Client: The target site has a tryptophan on a strand, flanked by helices and loops. The protein is an HTH HARE-type domain-containing protein from Actinomycetes, possibly just one domain of it, and I have a 63-residue minibinder.

Target: MSAPDLNPNPDPNAAAAWMAARIEERGWLPQDLAVQHIAKHFGKDLTYTNESGNPAISRKVLAAFRQLTEGTVIWERGAKEWRRRPRDPAARQSD

Starting binder: SLIEEGEALLANNDEKGILALVKRVVEAGIDAFSDEEMRVIRRLYRAARRAFPKYFDKYSADQ

Backbone model:
């Protein structure tokens, strides 16, 4: 296990945990703030430039994130954000 | 403050001002804001999404 102060290696599990914690705390996380934060604080190697030329979160981070949040978080494609899944299936609007 | 500015923009339905503030939030980064500020920012994002949906098309995530 590398020493933390001397380890430049990105940690996709740590980035995913940060994403999950933000959604648990605040109920939502927009992708634009998430990708910026991950690149800045967890490492640029956990992000990439997508085919449209825009920053995106790596698949390793997203896979870990899906495992951490399975069934409790939804992706809103139109809004480009994650939200906590409503507990009442009949609810159609955010709190 | 961000809260006062954001609430005024929302109350006036100032769509261009709302988007401009969202862009400044992105530039500053998520760590620059308290939980109270982030609640106002969420309202700004919802309004900006309604008014300028194409601005948000540049972001994507794998499902």
């Amino acid at each position: 296990m590398s020493a933390p102060d001397l380890n430049p290696n990105p940690d996709p599990n740590a980035a995913a945990a940060w994403m999950a914690a933000r959604i648990e705390e605040r109920g939502w996380l927009p992708q634009d703030l998430a990708v910026q934060h991950i690149a800045k604080h967890f490492g640029k190697d956990l992000t990439y430039t997508n085919e449209s030329g825009n920053p995106a979160i790596s698949r390793k981070v997203l896979a870990a994130f899906r495992q951490l949040t399975e069934g409790t978080v939804i992706w809103e494609r139109g809004a480009k954000e994650w939200r906590r899944r409503p507990r009442d299936p009949a609810a159609r609007q955010s709190d | 403050s961000l809260i006062e500015e954001g609430e005024a923009l929302l109350a006036n339905n100032d769509e261009k001002g709302i988007l401009a503030l969202v862009k400044r939030v992105v530039e500053a980064g998520i760590d620059a804001f308290s939980d109270e500020e982030m609640r106002v920012i969420r309202r700004l994002y919802r309004a900006a999404r309604r008014a300028f949906p194409k601005y948000f098309d540049k972001y994507s995530a794998d499902q």

Consultant: Every structure and outcome here is computed, not measured. We compare each mutant with the parent, the best design so far. Mutated residues are the binder's, and those they touch are the target's.

Client: Val26 packs on Leu33, and Ile30 on Trp18, Leu33 and His37. Does p.Val26Pro + p.Ile30Val gain or lose affinity?

Consultant: It loses a great deal of predicted affinity, and no reliable pose emerges. Proline may disrupt the second helix, while valine offers that hydrophobic patch less surface.

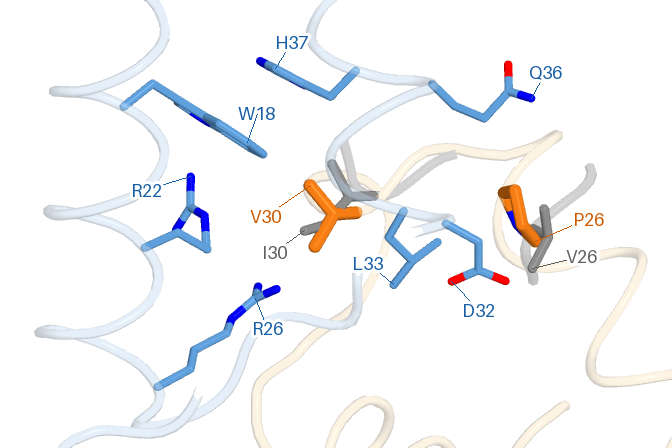
p.Val26Pro and p.Ile30Val near target Trp18, Leu33 and His37, with old side chains gray, new ones orange and target residues blue. Dashes in these pictures mark polar contacts in a single prediction; only those that persist from model to model count as bonds in the text.

Client: Asp35 forms a salt bridge with Arg26. With Val26 still on Leu33, what does p.Val26Phe + p.Asp35Pro do to affinity?

Consultant: Lowers it sharply in the prediction, again without a trustworthy pose. The ring may be too bulky, and proline cannot form the bridge.

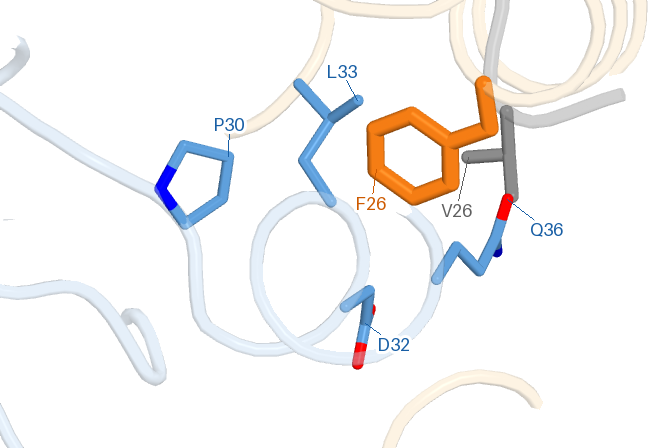
p.Val26Phe near target Asp32, Leu33 and Gln36.

Client: Arg46 has no lasting contact; Lys58 packs on Asn54 and hydrogen-bonds to it through the backbone. What happens with p.Arg46Glu + p.Lys58Tyr?

Consultant: Predicted binding is roughly unchanged, so the parent stays. Glu46 only grazes Arg83, and Tyr58 keeps the packing without the bond.

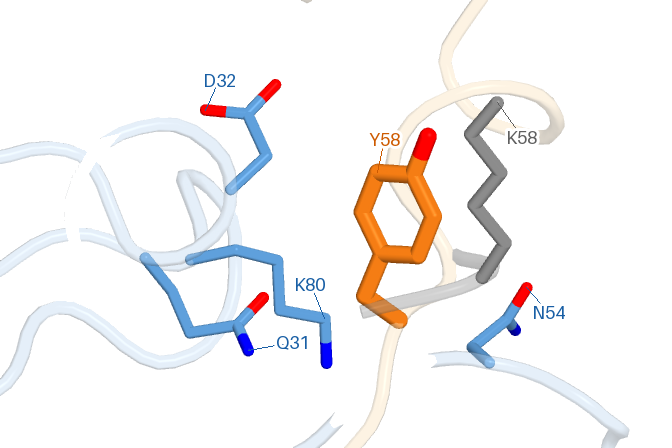
p.Lys58Tyr near target Asn54 and Lys80.

Client: Glu27 brushes Gln36, and Asp35 has its bridge to Arg26. Does p.Glu27Lys + p.Asp35Asn help or hurt?

Consultant: It is predicted to help, and becomes the parent. Lys27 makes no stable contact, but Asn35 hydrogen-bonds to Glu25 and Arg26 and packs on Glu25. A neutral amide may suit those opposite charges better than an acid, though either mutation could be responsible. Binder Arg49 also gains a bond to Ala79's backbone.

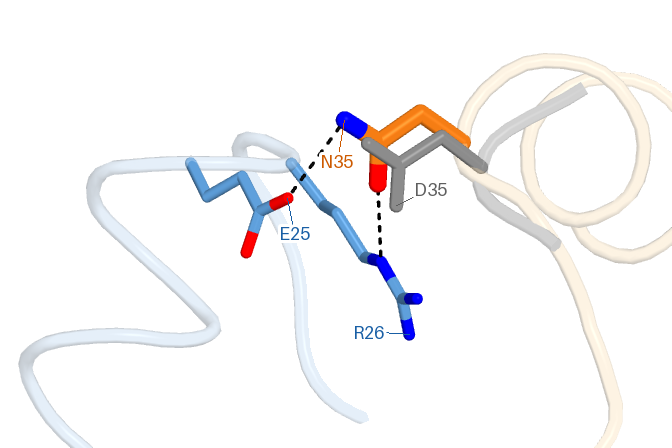
p.Asp35Asn near target Glu25 and Arg26.

Client: Ala61 grazes Gln31 and Trp75, while Gln63 rests on Trp75 and Trp82. With p.Ala61Arg + p.Gln63Ala, would binding suffer?

Consultant: Yes, predicted binding suffers. Arg61 finds no steady partner, and Ala63 reaches only Trp75, so lost aromatic packing may contribute. Binder Tyr59 also leaves Pro55.

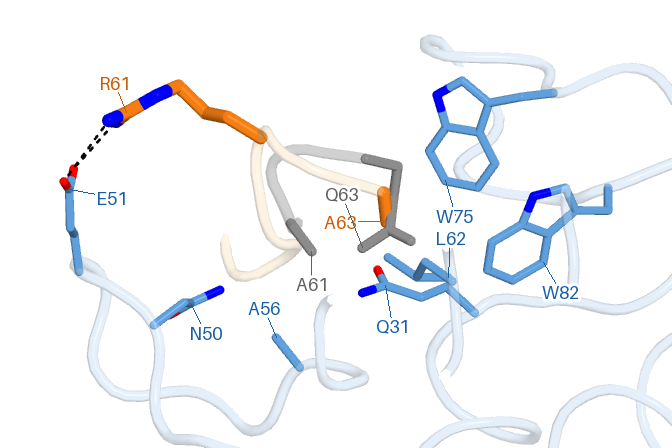
p.Ala61Arg and p.Gln63Ala near target Gln31, Trp75 and Trp82.

Client: Ala32 has no regular contact, and Phe33 makes a backbone hydrogen bond with Arg26. Does p.Ala32Ser + p.Phe33Tyr bind better or worse?

Consultant: Worse, as modelled. Both positions behave as before, although binder Tyr59 loses Pro55. The contacts offer little explanation.

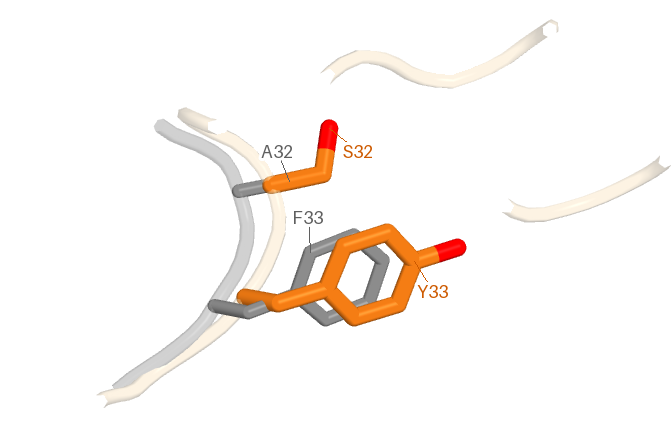
p.Ala32Ser and p.Phe33Tyr, with no target residue close enough to draw.

Client: Arg49 packs on Ala79, bonds to its backbone and pairs with Glu81. Phe33 has its Arg26 bond. Does p.Phe33Tyr + p.Arg49Tyr gain or lose affinity?

Consultant: It gains greatly in predicted affinity and becomes the parent. Tyr33 merely brushes Arg26, while Tyr49 packs on Gly78 and Ala79, whose small size plausibly lets a ring lie close. That makes Tyr49 the likelier contributor, though it isn't isolated. Elsewhere, binder Asp31 gains a bond to His41, Lys58 one to Asn50, and Tyr59 packs on Lys80, while binder Arg42 loses a bridge to Glu81.

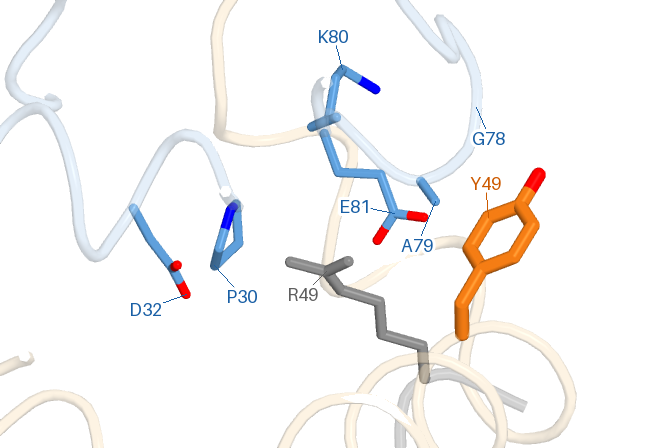
p.Arg49Tyr near target Gly78, Ala79 and Glu81.

Client: Lys58 now makes backbone bonds with Asn50 and Asn54. Ala61 makes one with Trp75 and packs on Arg77. What does p.Lys58Asp + p.Ala61Leu do to affinity?

Consultant: Lowers it steeply in the model, and the pose shifts. Asp58 pairs with Lys80 and Leu61 meets Leu62, but their old contacts go, and binder Ile41 leaves Trp28. New salt bridges apparently cannot make up for the original fit.

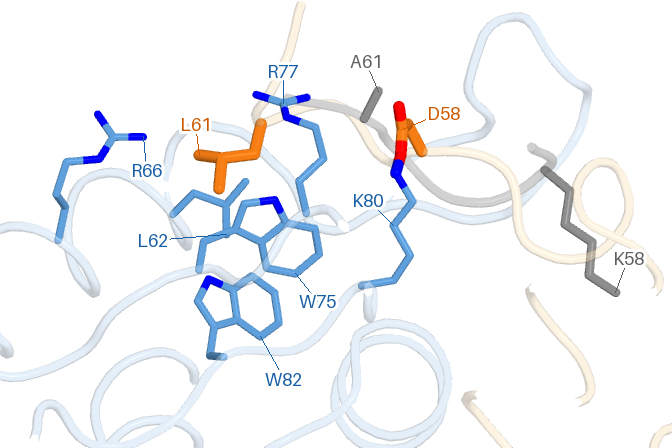
p.Lys58Asp and p.Ala61Leu near target Leu62 and Lys80, with the old binder laid onto the new pose.

Client: Arg42 packs on Trp28 despite a like charge nearby, Arg83. Tyr49 covers Gly78 and Ala79. What happens with p.Arg42Met + p.Tyr49His?

Consultant: Predicted binding gets much weaker. Met42 keeps Trp28, and His49 bonds to the backbone of both loop residues but packs only on Ala79. Binder Asp31 loses His41, and Tyr59 loses Lys80. Broad packing may matter more here than added hydrogen bonds.

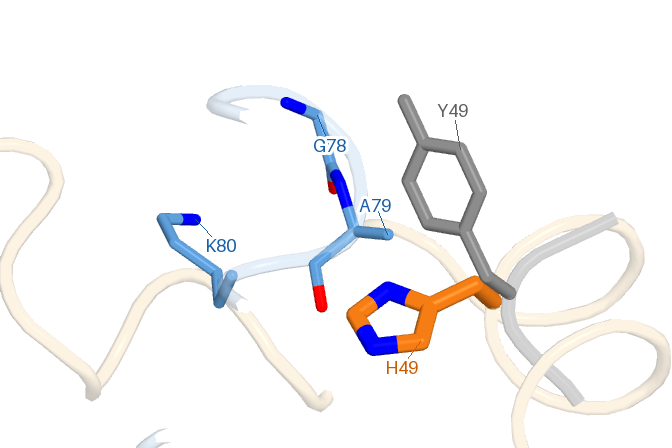
p.Tyr49His near target Gly78 and Ala79.

Client: Val26 packs on Leu33 and has a backbone bond with Gln36. Tyr59 packs on Asp32 and Lys80. Does p.Val26Ala + p.Tyr59Ile help or hurt?

Consultant: Hurts badly, by prediction. Ala26 only skims Asp32, Leu33 and Gln36, and Ile59 skims Asp32 and Pro55. Both smaller side chains probably leave gaps, which new bridges to Glu81 don't offset.

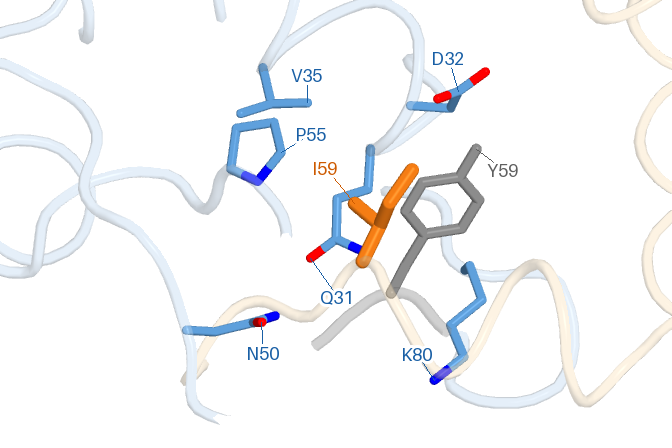
p.Tyr59Ile near target Asp32, Pro55 and Lys80.

Client: Val25 packs on Leu33, and Asp62 pairs with Arg77. Would binding suffer with p.Val25Asn + p.Asp62Glu?

Consultant: Yes, heavily in the prediction, with no dependable pose. A polar amide may be a poor neighbor for leucine, but the longer acid could contribute too.

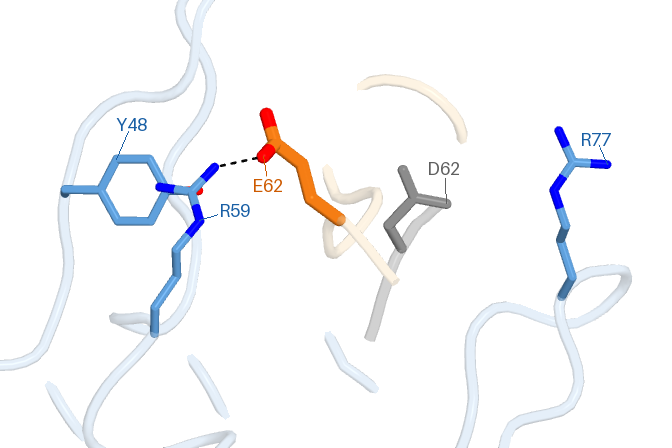
p.Asp62Glu near target Arg59 and Arg77.

Client: Asn35 bonds to Glu25 and Arg26, and Tyr59 lies against Asp32 and Lys80. Is p.Asn35Lys + p.Tyr59Leu better or worse?

Consultant: Predicted binding is worse. Lys35 just grazes Glu25, perhaps repelled by Arg26, and Leu59 retains only Lys80. Binder Ser60 also loses its Gln31 bond.

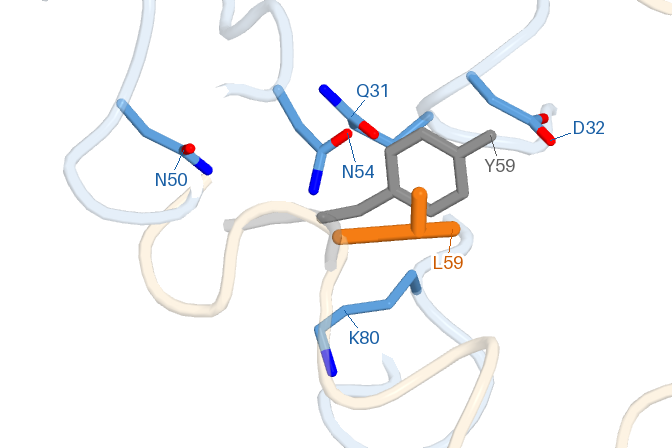
p.Tyr59Leu near target Asp32 and Lys80.

Client: Starting again from Tyr59 on Asp32 and Lys80, and Asp62 on Arg77, does p.Tyr59Trp + p.Asp62Glu gain or lose affinity?

Consultant: It loses predicted affinity. Trp59 keeps both partners and adds Asn54, but Glu62 switches to target Arg59, and binder Ala61 leaves Arg77. Losing hold of Arg77 may outweigh the extra packing.

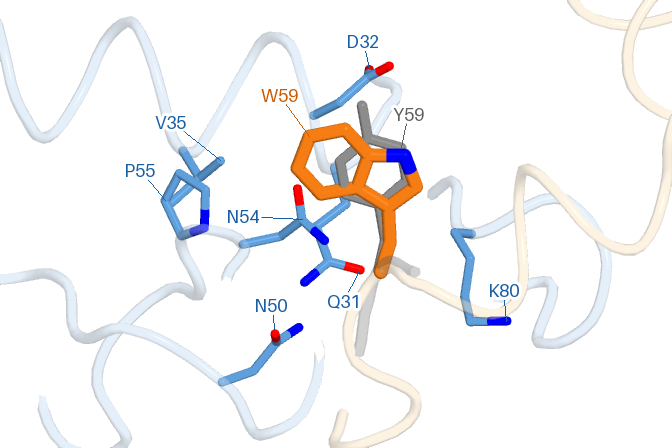
p.Tyr59Trp near target Asp32, Asn54 and Lys80.

Client: Tyr49 sits on Gly78 and Ala79, and Tyr59 on Asp32 and Lys80. What does p.Tyr49Leu + p.Tyr59Phe do to affinity?

Consultant: Lowers it greatly, as computed. Leu49 keeps both contacts, while Phe59 loses Lys80. So small a contact change hardly explains the drop, though tyrosine's hydroxyl may suit these polar surroundings.

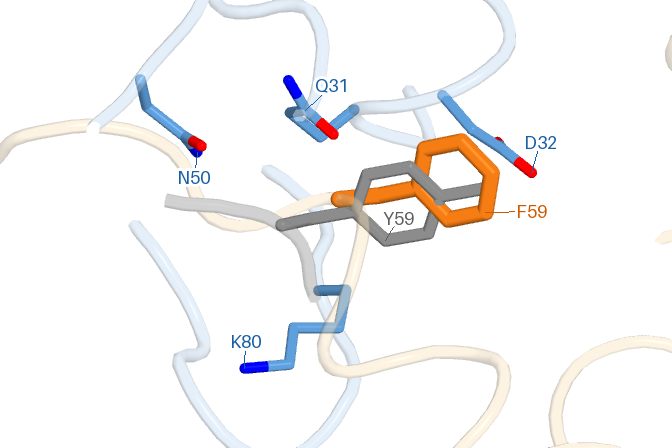
p.Tyr59Phe near target Asp32 and Lys80.

Client: Val26 packs on Leu33, and Arg42 on Trp28. What happens with p.Val26Ser + p.Arg42Val?

Consultant: Modelled binding gets far weaker. Ser26 hydrogen-bonds to Asp32 and Gln36 but gives up Leu33, while Val42 still touches Trp28. Polar bonds seem a poor substitute for that hydrophobic contact.

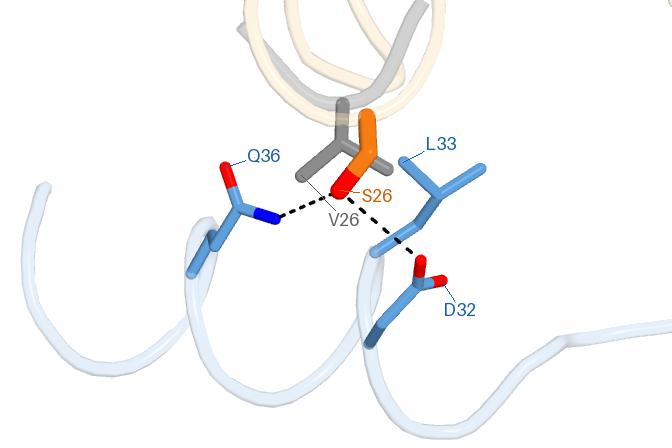
p.Val26Ser near target Asp32, Leu33 and Gln36.

Client: Lys27 brushes Gln36, and Ala61 bonds to Trp75 and packs on Arg77. Does p.Lys27Thr + p.Ala61Leu help or hurt?

Consultant: It is expected to hurt considerably. Thr27 still brushes Gln36. Leu61 packs on Trp75 and Trp82, but its backbone bond goes, as do those from binder Phe56 to Lys80 and Ser60 to Gln31. Extra bulk probably displaces the binder's tail.

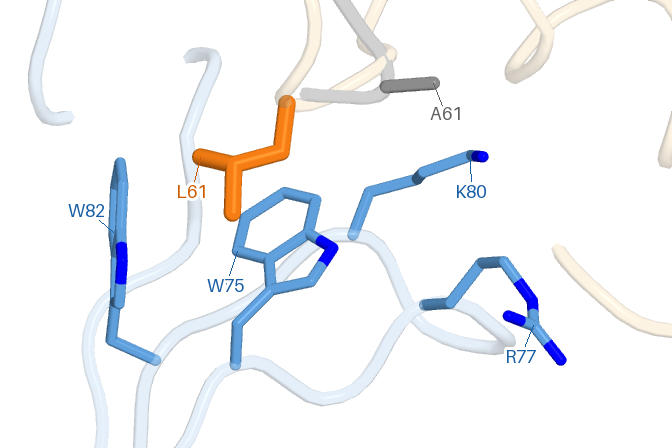
p.Ala61Leu near target Trp75, Arg77 and Trp82.

Client: Arg42 lies on Trp28, and Ser60 bonds to Asn50 and, through the backbone, Gln31. Would binding suffer with p.Arg42His + p.Ser60Lys?

Consultant: Yes, predicted binding suffers greatly. His42 keeps Trp28 and bonds to Glu81, but Lys60 only skims Asn50 and Ser52. Binder Phe56 and Ala61 lose their backbone bonds too, suggesting that lysine fits poorly in the tail.

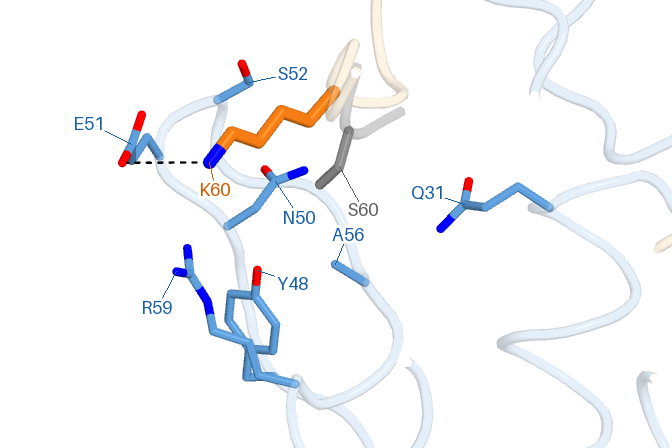
p.Ser60Lys near target Gln31, Asn50 and Ser52.

Client: Which design comes out best overall?

Consultant: The one carrying p.Glu27Lys + p.Phe33Tyr + p.Asp35Asn + p.Arg49Tyr. It is predicted to bind far better than the start, with a confidently modelled interface.

Final binder: SLIEEGEALLANNDEKGILALVKRVVKAGIDAYSNEEMRVIRRLYRAAYRAFPKYFDKYSADQ

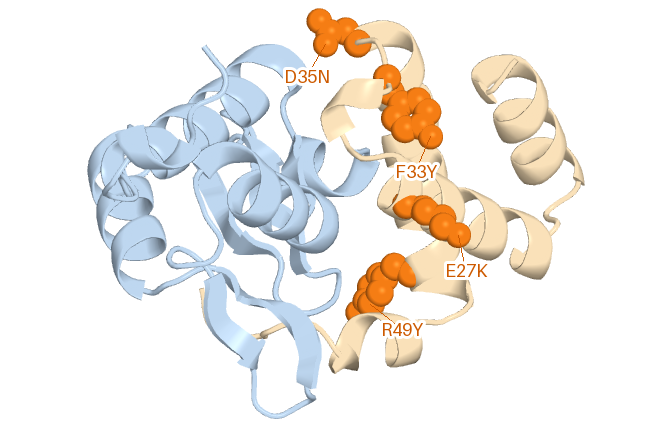
The final complex, with the target pale blue, the binder pale orange and side chains that differ from the start as orange spheres.

Client: So what does this target want from a binder?

Consultant: Mutations came in pairs, so single positions are inferences. The predictions favor hydrophobic cover for target Leu33 from binder Val25, Val26 and Ile30, and for target Trp28 from binder Met38, Ile41, Arg42 and Tyr45. They favor binder Asn35 beside target Glu25 and Arg26, binder Tyr49 over target Gly78 and Ala79, and binder Tyr59 against target Asp32 and Lys80. In the binder's tail, they favor small Ser60 and Ala61, which keep backbone bonds with the target, then Asp62 facing target Arg77, and Gln63 on target Trp75 and Trp82.

They disfavor prolines in the contact helices, polar or resized side chains against target Leu33, bulk at binder positions 60 and 61, and trading packing for extra polar bonds. Every mutant replacing binder Arg42 also fares much worse in prediction, despite removing a like-charge pairing.